User: The target is a bacterial SpoVG family protein.

Target sequence: MSKGNGEVMSVTILPNTKSSPQGKLADAEVIFGAASGPLNGLRLIGFAVWERRDGGRNVTFPARQYSVNGERRSFALLRPANGDASVQDAIRQSILDAYSRFEAAS

Starting binder: EVDTWEFQDKVTDDLKTNAKDAELRFYEKDGKYRVVVVTDSGNRYVAEFDDYDDASSYYDYMSMELEDFLEELQ

Backbone model:
């Protein structure tokens, strides 16, 4: 009844307890909820929350690494379908908000 | 050898003052993993890690930060 059955997603924060890499605050995972249709109950892992030296924060997305002619490439797994990078902003902000709540509760 | 905060400071200082572009590289040398920035001013900056996952994660972070920073310089 008051469950988050209509939620699109929730975020799990896995704080970085190591000193390395500097600036990495946490790994993050997205759990898809009932409003996500076929994704409901699935988890996407591999996000990370970063602190810049100047205090700002950002999120790296899960990526696959591969090599082209001996050079490393990194390919994000959760990408804009139609080339509009702004579609990633909502999930980025959800993860940042989740980290802020985690930090405040700690 | 250089801590990653100092690494980032040196790269951004170069891009603010001299360079207009940069390339990000990743390789293993002597059992260590290196995230390297080469600026078009001819300077080379290295962040070195013992742990592959740390280096890989940092590479992805630097890829994002360099792209954003270079866009700001335009």
């Amino acid at each position: 009844m008051s469950k988050g059955n209509g939620e699109v997603m929730s975020v799990t924060i896995l704080p970085n307890t190591k000193s390395s890499p500097q600036g990495k605050l946490a790994d993050a995972e997205v759990i898809f909820g009932a409003a996500s249709g076929p994704l409901n109950g699935l988890r996407l892992i591999g996000f990370a929350v970063w602190e810049r030296r100047d205090g700002g924060r950002n999120v790296t997305f899960p990526a696959r690494q591969y090599s082209v002619n001996g050079e490393r490439r990194s390919f994000a797994l959760l990408r804009p379908a139609n080339g509009d990078a702004s579609v990633q902003d909502a999930i980025r902000q959800s993860i940042l908000d989740a980290y802020s709540r985690f930090e405040a509760a700690s | 050898e250089v801590d990653t905060w100092e690494f980032q400071d040196k790269v951004t200082d170069d891009l603010k003052t001299n360079a207009k572009d940069a390339e990000l590289r990743f390789y293993e040398k002597d059992g260590k993993y290196r995230v390297v920035v080469v600026t078009d001013s001819g300077n080379r900056y290295v962040a070195e890690f013992d742990d592959y996952d740390d280096a890989s994660s940092y590479y992805d972070y630097m890829s994002m930060e360099l792209e954003d920073f270079l866009e700001e310089l335009q």

Model: All structures and binding outcomes here are computational estimates, and none has been measured.

User: By your best estimate, does M64L strengthen, weaken or preserve binding?

Model: Preserves it, by this estimate. Met64, in the binder's second helix, rests against target Asn58, Val59 and Thr60. The shorter leucine only grazes them, so that packing seems to have some slack. The starting design remains the template, the best so far.

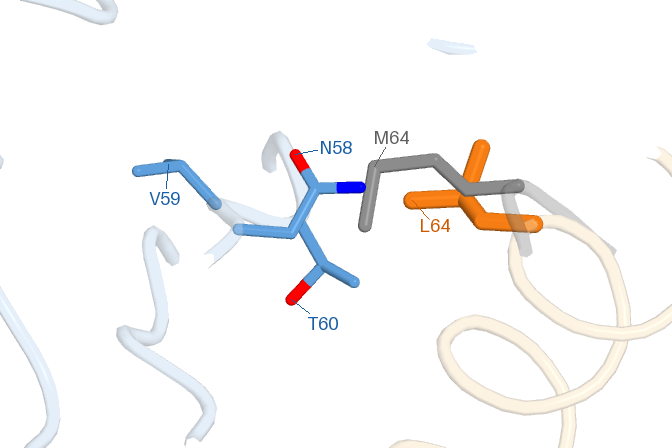
M64L beside target Asn58, Val59 and Thr60, with the old side chain gray, the new orange and target residues blue. The close-ups each come from a single predicted structure, whose polar contacts are dashed; the text counts only contacts that most of the models share.

User: Is binding diminished with W5F+F26L?

Model: Yes, it is predicted to be. In the binder's first helix, Phe5 keeps tryptophan's packing against target Gln22, Gly23, Arg52 and Arg53 but loses the backbone hydrogen bond to Gln22. On the first strand, Leu26 still meets target Arg72. Either smaller side chain could be responsible.

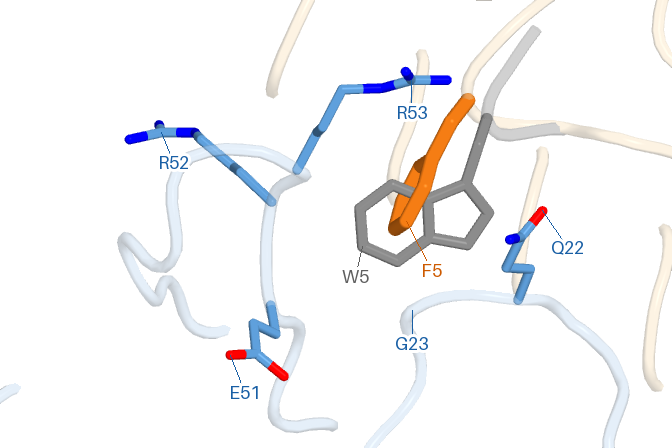
W5F near target Gln22, Gly23, Arg52 and Arg53.

User: If built, would S56K+M64V beat the template?

Model: Probably not; it is predicted to fall far short, with no reliable placement on the target. Lysine puts positive charge where binder Ser56 hydrogen-bonds to target Arg72, and valine is short and favors helices less than methionine. Either might hurt.

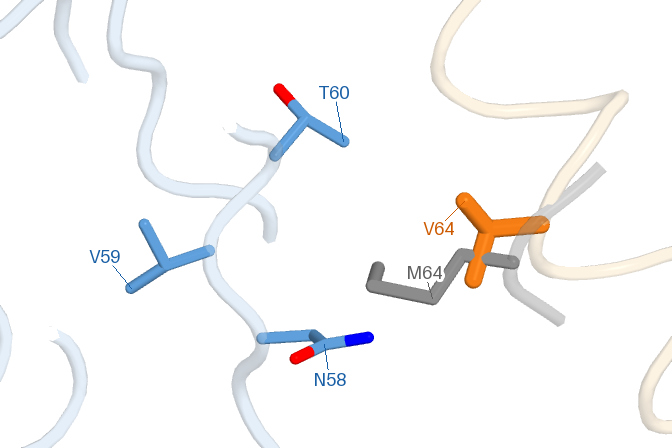
M64V beside target Asn58, Val59 and Thr60.

User: Would W5E+M64G be expected to bind less well?

Model: Yes, much weaker binding is predicted, and the complex cannot be modelled confidently. The candidate gives up two hydrophobic contact residues, and glycine may also loosen the second helix.

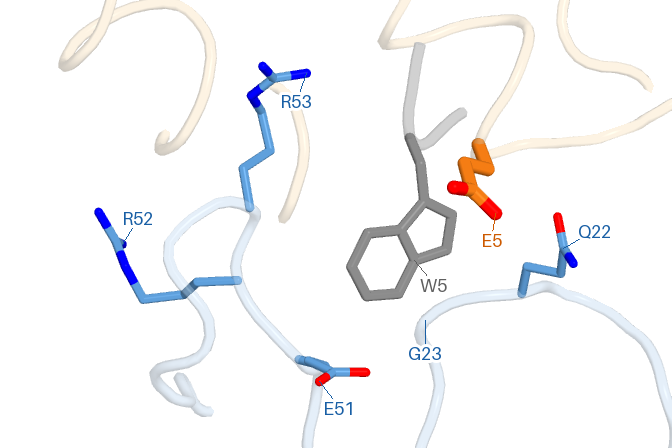
W5E near target Gln22, Gly23, Arg52 and Arg53.

User: What is your estimate for Y52G+D54E?

Model: It is predicted to weaken binding. Gly52, early in the second helix, loses tyrosine's hydrogen bond to target Arg72, and binder Ser56 switches from Arg72 to target Gln65. Glu54 keeps aspartate's salt bridge to target Lys18 and contacts with Ser20 and Pro21, though that doesn't prove it harmless.

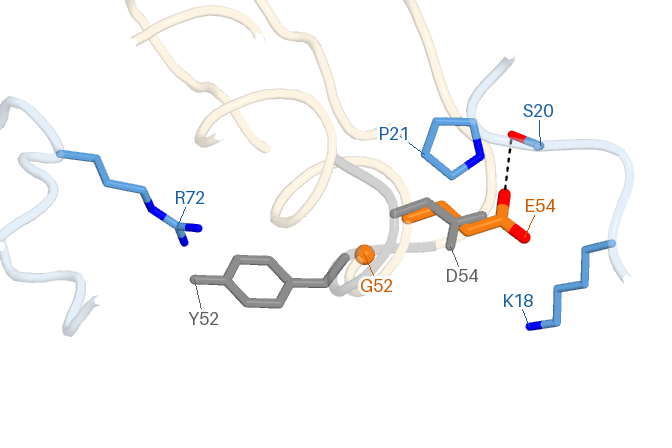
Y52G+D54E with target Lys18, Ser20, Pro21 and Arg72.

User: Does D3L+Y52E diminish binding?

Model: No, predicted binding is undiminished. Binder loop position 3 only brushes target Gln22 either way. Glu52 hardly reaches target Arg72, while binder Ser56 gains hydrogen bonds to target Gln65. Tyrosine's hydrogen bond appears dispensable.

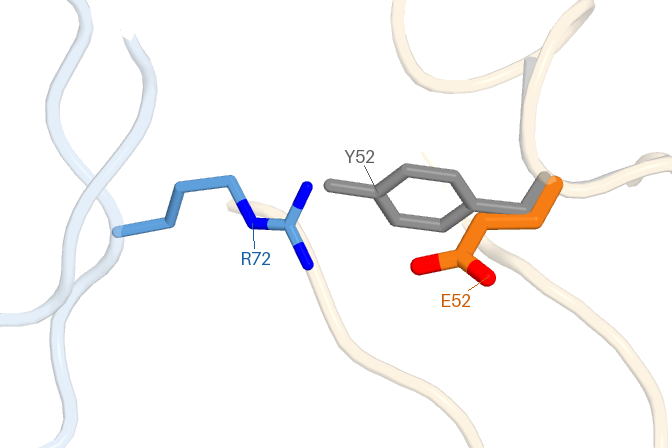
Y52E beside target Arg72.

User: Would W5T+D60S outdo the template?

Model: Probably not; it is expected to fall short. Thr5 loses tryptophan's broad packing, and binder Thr4 loses its hydrogen bonds to target Gln22. In the second helix, Ser60 drops aspartate's hydrogen bonds to target Gln65 and Ser74. New contacts with target Arg53 apparently don't compensate.

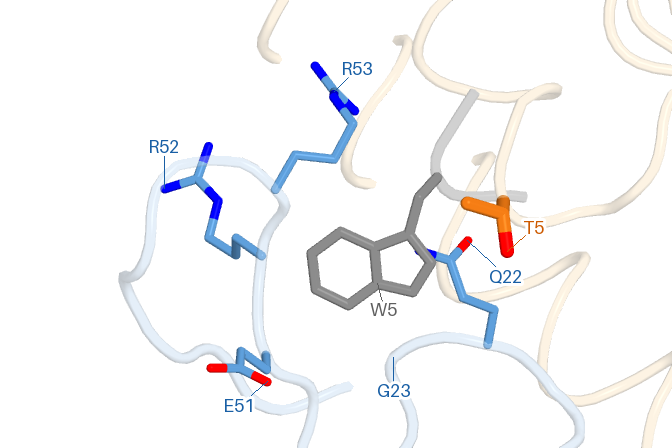
W5T near target Gln22, Gly23, Arg52 and Arg53.

User: Is F26D expected to bind less well than the template?

Model: Yes, far weaker binding is predicted, even though Asp26 adds a salt bridge to target Arg72. Binder Tyr52 and Ser56 both lose their hydrogen bonds to that arginine. The phenyl ring may suit arginine's flat end better, or support the binder's fold.

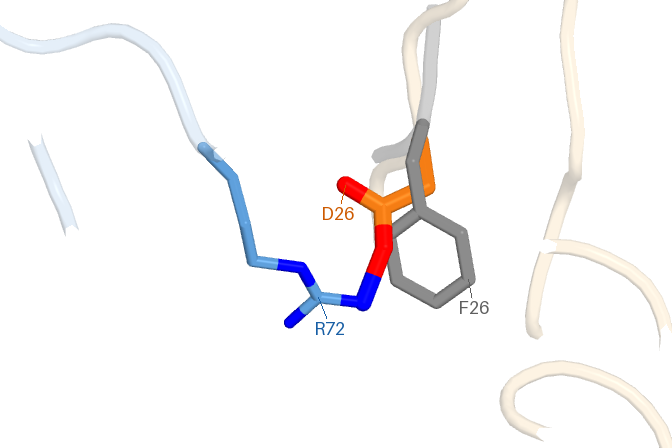
F26D beside target Arg72.

User: Does F49Y strengthen, weaken or preserve binding?

Model: Preserves it, by this estimate. Either ring, on the binder's third strand, lies against target Pro21, and the added hydroxyl finds no target partner.

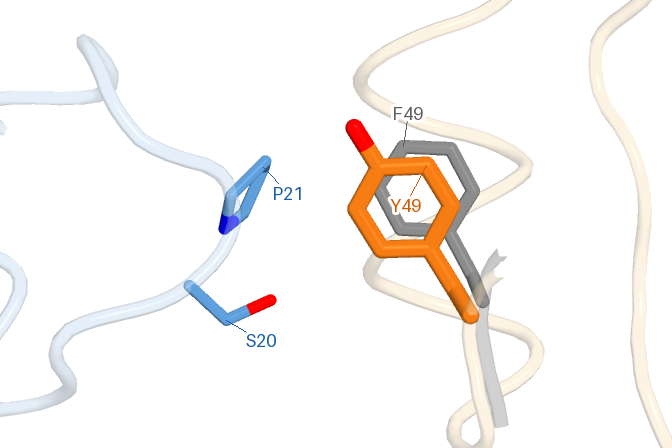
F49Y beside target Ser20 and Pro21.

User: Is binding diminished with Y52L?

Model: No, it is computed to be about equal. Leu52 trades a hydrogen bond to target Arg72 for packing against it. Nearby gains, including a salt bridge from binder Arg25 to target Glu71, may offset the Arg72 contacts that binder Ser56 and Tyr59 lose.

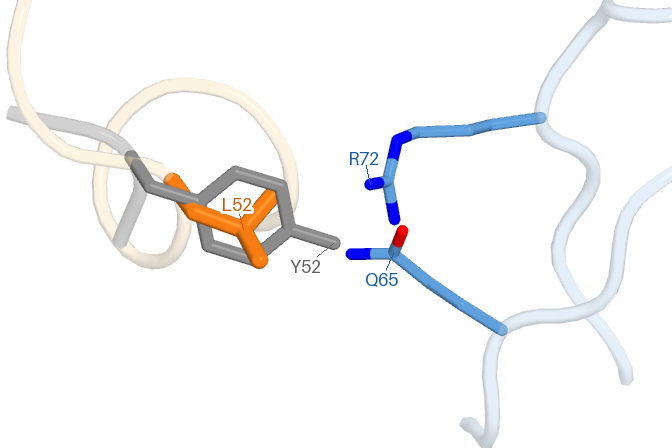
Y52L with target Gln65 and Arg72.

User: Would D60P beat the template?

Model: Most likely, yes, by this prediction, and it becomes the template. Pro60 gives up the hydrogen bonds to target Gln65 and Ser74 and scarcely touches either. Elsewhere, binder Trp5 gains a hydrogen bond to the backbone of target Glu51, and binder Arg25 settles against target Glu71. Proline often bends helices, so it may reseat the binder.

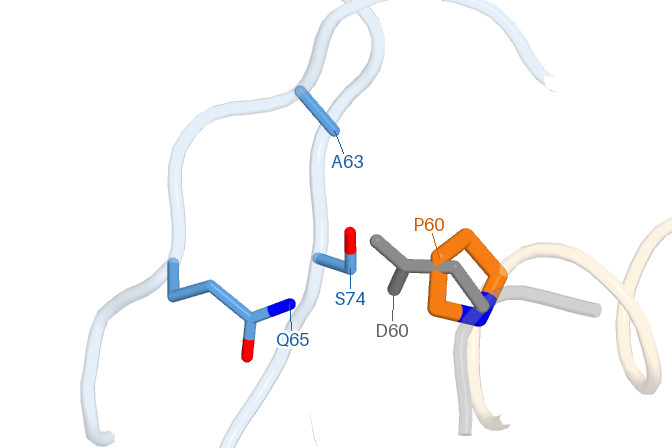
D60P near target Ala63, Gln65 and Ser74.

User: Would R25Q+D54E be expected to bind less well?

Model: Yes, much weaker binding is expected. Neutral Gln25 loses arginine's salt bridge and packing with target Glu71. Glu54 keeps its partners, but binder Trp5 loses its bond to target Glu51. The missing charge pair is a plausible cause, though it isn't isolated.

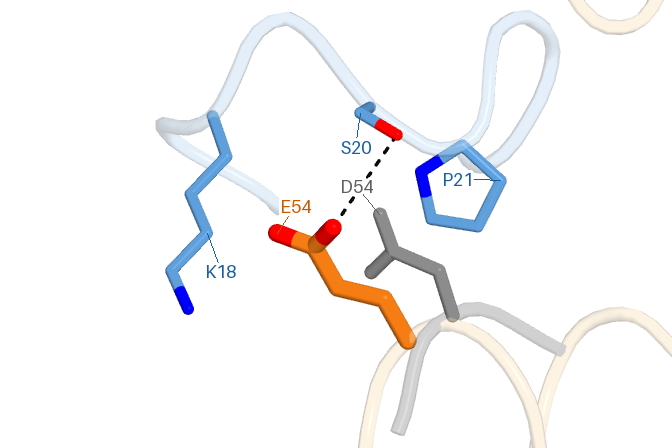
D54E beside target Lys18, Ser20 and Pro21.

User: What is your estimate for E6Y+D54E?

Model: It is predicted to weaken binding greatly. Binder Glu6 only skims target Arg53, and tyrosine makes no lasting contact. This time Glu54 loses the salt bridge to target Lys18. Every candidate carrying Glu54 has fallen behind, hinting that the shorter aspartate fits better, but it never changed alone.

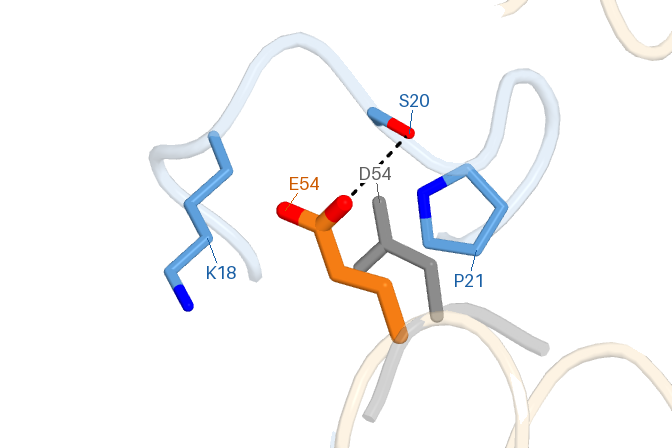
D54E with target Lys18, Ser20 and Pro21.

User: Does S57K+E65Y diminish binding?

Model: Yes, the prediction is diminished binding. Both sit in the second helix. Where serine made little contact, Lys57 pairs with target Asp27 but approaches the like charge of target Lys24. Tyr65 replaces a salt bridge to target Arg52 and a hydrogen bond to Asn58 with packing on Arg52. Both plausibly worsen the charge match.

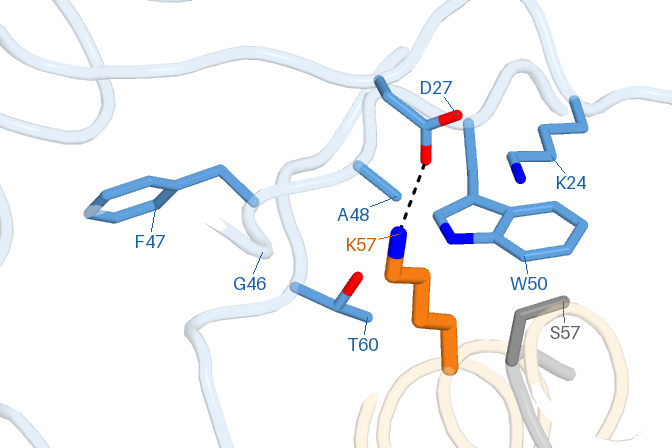
S57K near target Lys24, Asp27 and Trp50.

User: If built, would Y59Q beat the template?

Model: Probably not; it is predicted to fall far short, with no dependable bound arrangement. Binder Tyr59 lies against target Arg73 and Ser74, and flexible, polar glutamine presumably cannot replace that broad ring.

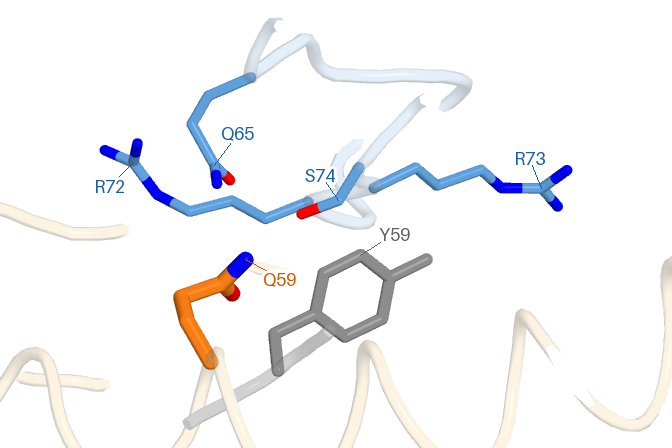
Y59Q near target Gln65, Arg72, Arg73 and Ser74.

User: Is E6D+Y52F expected to bind less well than the template?

Model: No; better binding is predicted, and this becomes the template. Asp6, like glutamate, only brushes target Arg53. Phe52 keeps the ring against target Arg72 without the hydrogen bond, and binder Ser56 gains one to target Gln65. This candidate alone cannot apportion the credit.

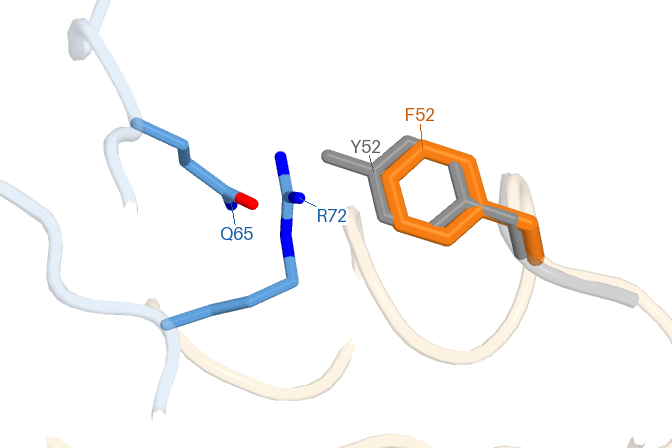
Y52F with target Gln65 and Arg72.

User: Does W5Y+Y61R strengthen, weaken or preserve binding?

Model: Weakens it greatly, by this estimate. Tyr5 keeps most of tryptophan's contacts but leaves target Gly23. In the second helix, Arg61 still meets target Trp50 but no longer Thr60, and binder Glu65 loses its bond to target Asn58. Either change could be the cause.

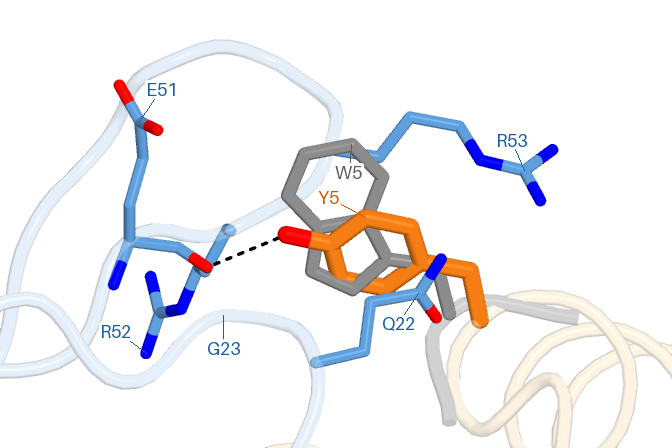
W5Y near target Gln22, Gly23, Glu51 and Arg52.

User: Is binding diminished with F52Y?

Model: Yes, sharply, according to the prediction. The restored hydroxyl bonds to target Gln65 while binder Ser56 loses its side-chain bond there, and Thr4 and Trp5 lose hydrogen bonds to the target's backbone. The hydroxyl may compete with serine and shift the binder. Since Asp6 stays, Phe52 looks important to the preceding gain.

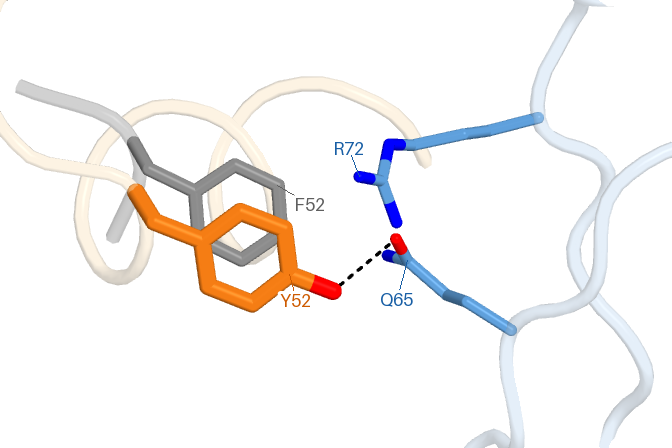
F52Y with target Gln65 and Arg72.

User: Would W5Y+P60D outdo the template?

Model: Probably not; it is expected to fall far short. Tyr5 loses contact with target Glu51 and Arg52. Asp60 regains a hydrogen bond to target Ser74, but binder Ser56 and Glu65 lose bonds to target Gln65 and Asn58. This fits proline's earlier advantage, though Tyr5 may contribute.

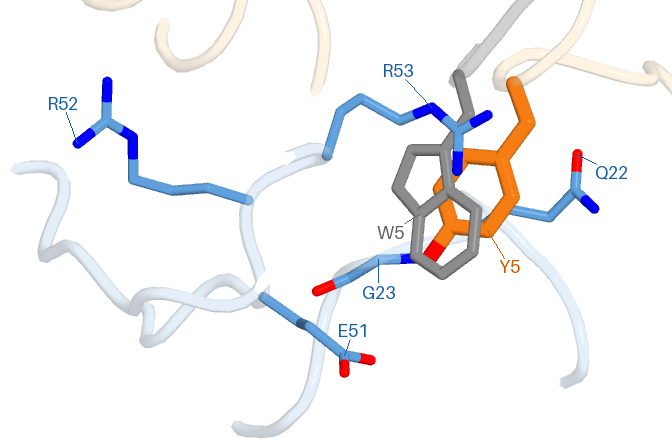
W5Y with target Gln22, Gly23, Glu51 and Arg52.

User: Which design comes out best?

Model: The one carrying E6D+Y52F+D60P. It is predicted to bind far better than the start, with a confidently modelled interface.

Final sequence: EVDTWDFQDKVTDDLKTNAKDAELRFYEKDGKYRVVVVTDSGNRYVAEFDDFDDASSYYPYMSMELEDFLEELQ

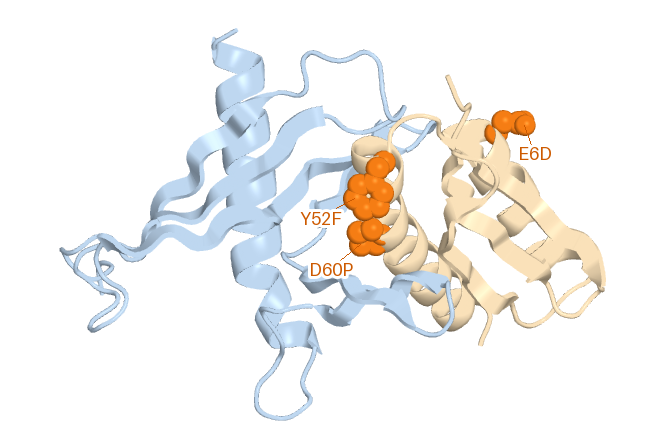
The final complex, with the target pale blue, the binder pale orange and changed side chains as orange spheres.

User: What does this target want from a binder?

Model: The predictions favor aromatic rings against its arginine-rich surface: binder Phe26 and Phe52 on target Arg72, and Tyr59 on Arg73 and Ser74. Binder Tyr58 and Tyr61 cover target Trp50, and Trp5 spans target Gln22, Gly23, Arg52 and Arg53. Every candidate replacing Trp5 fared worse, though always with a second change.

Around these, the favored design pairs charges: binder Asp51 and Asp54 with target Lys18, Asp9 with Arg53, Glu65 with Arg52, and Arg25 with Glu71. It has a small hydrogen-bonding serine at 56 facing target Gln65, and proline at 60. On the starting design, position 49 tolerates tyrosine and 64 leucine.

The predictions argue against aspartate at 26, glutamine at 59 and, in the final design, tyrosine at 52. Less certainly, they discourage glutamate at 54, lysine at 56 or 57, and very small residues at 64. An added salt bridge or hydrogen bond can accompany weaker predicted binding when other contacts give way.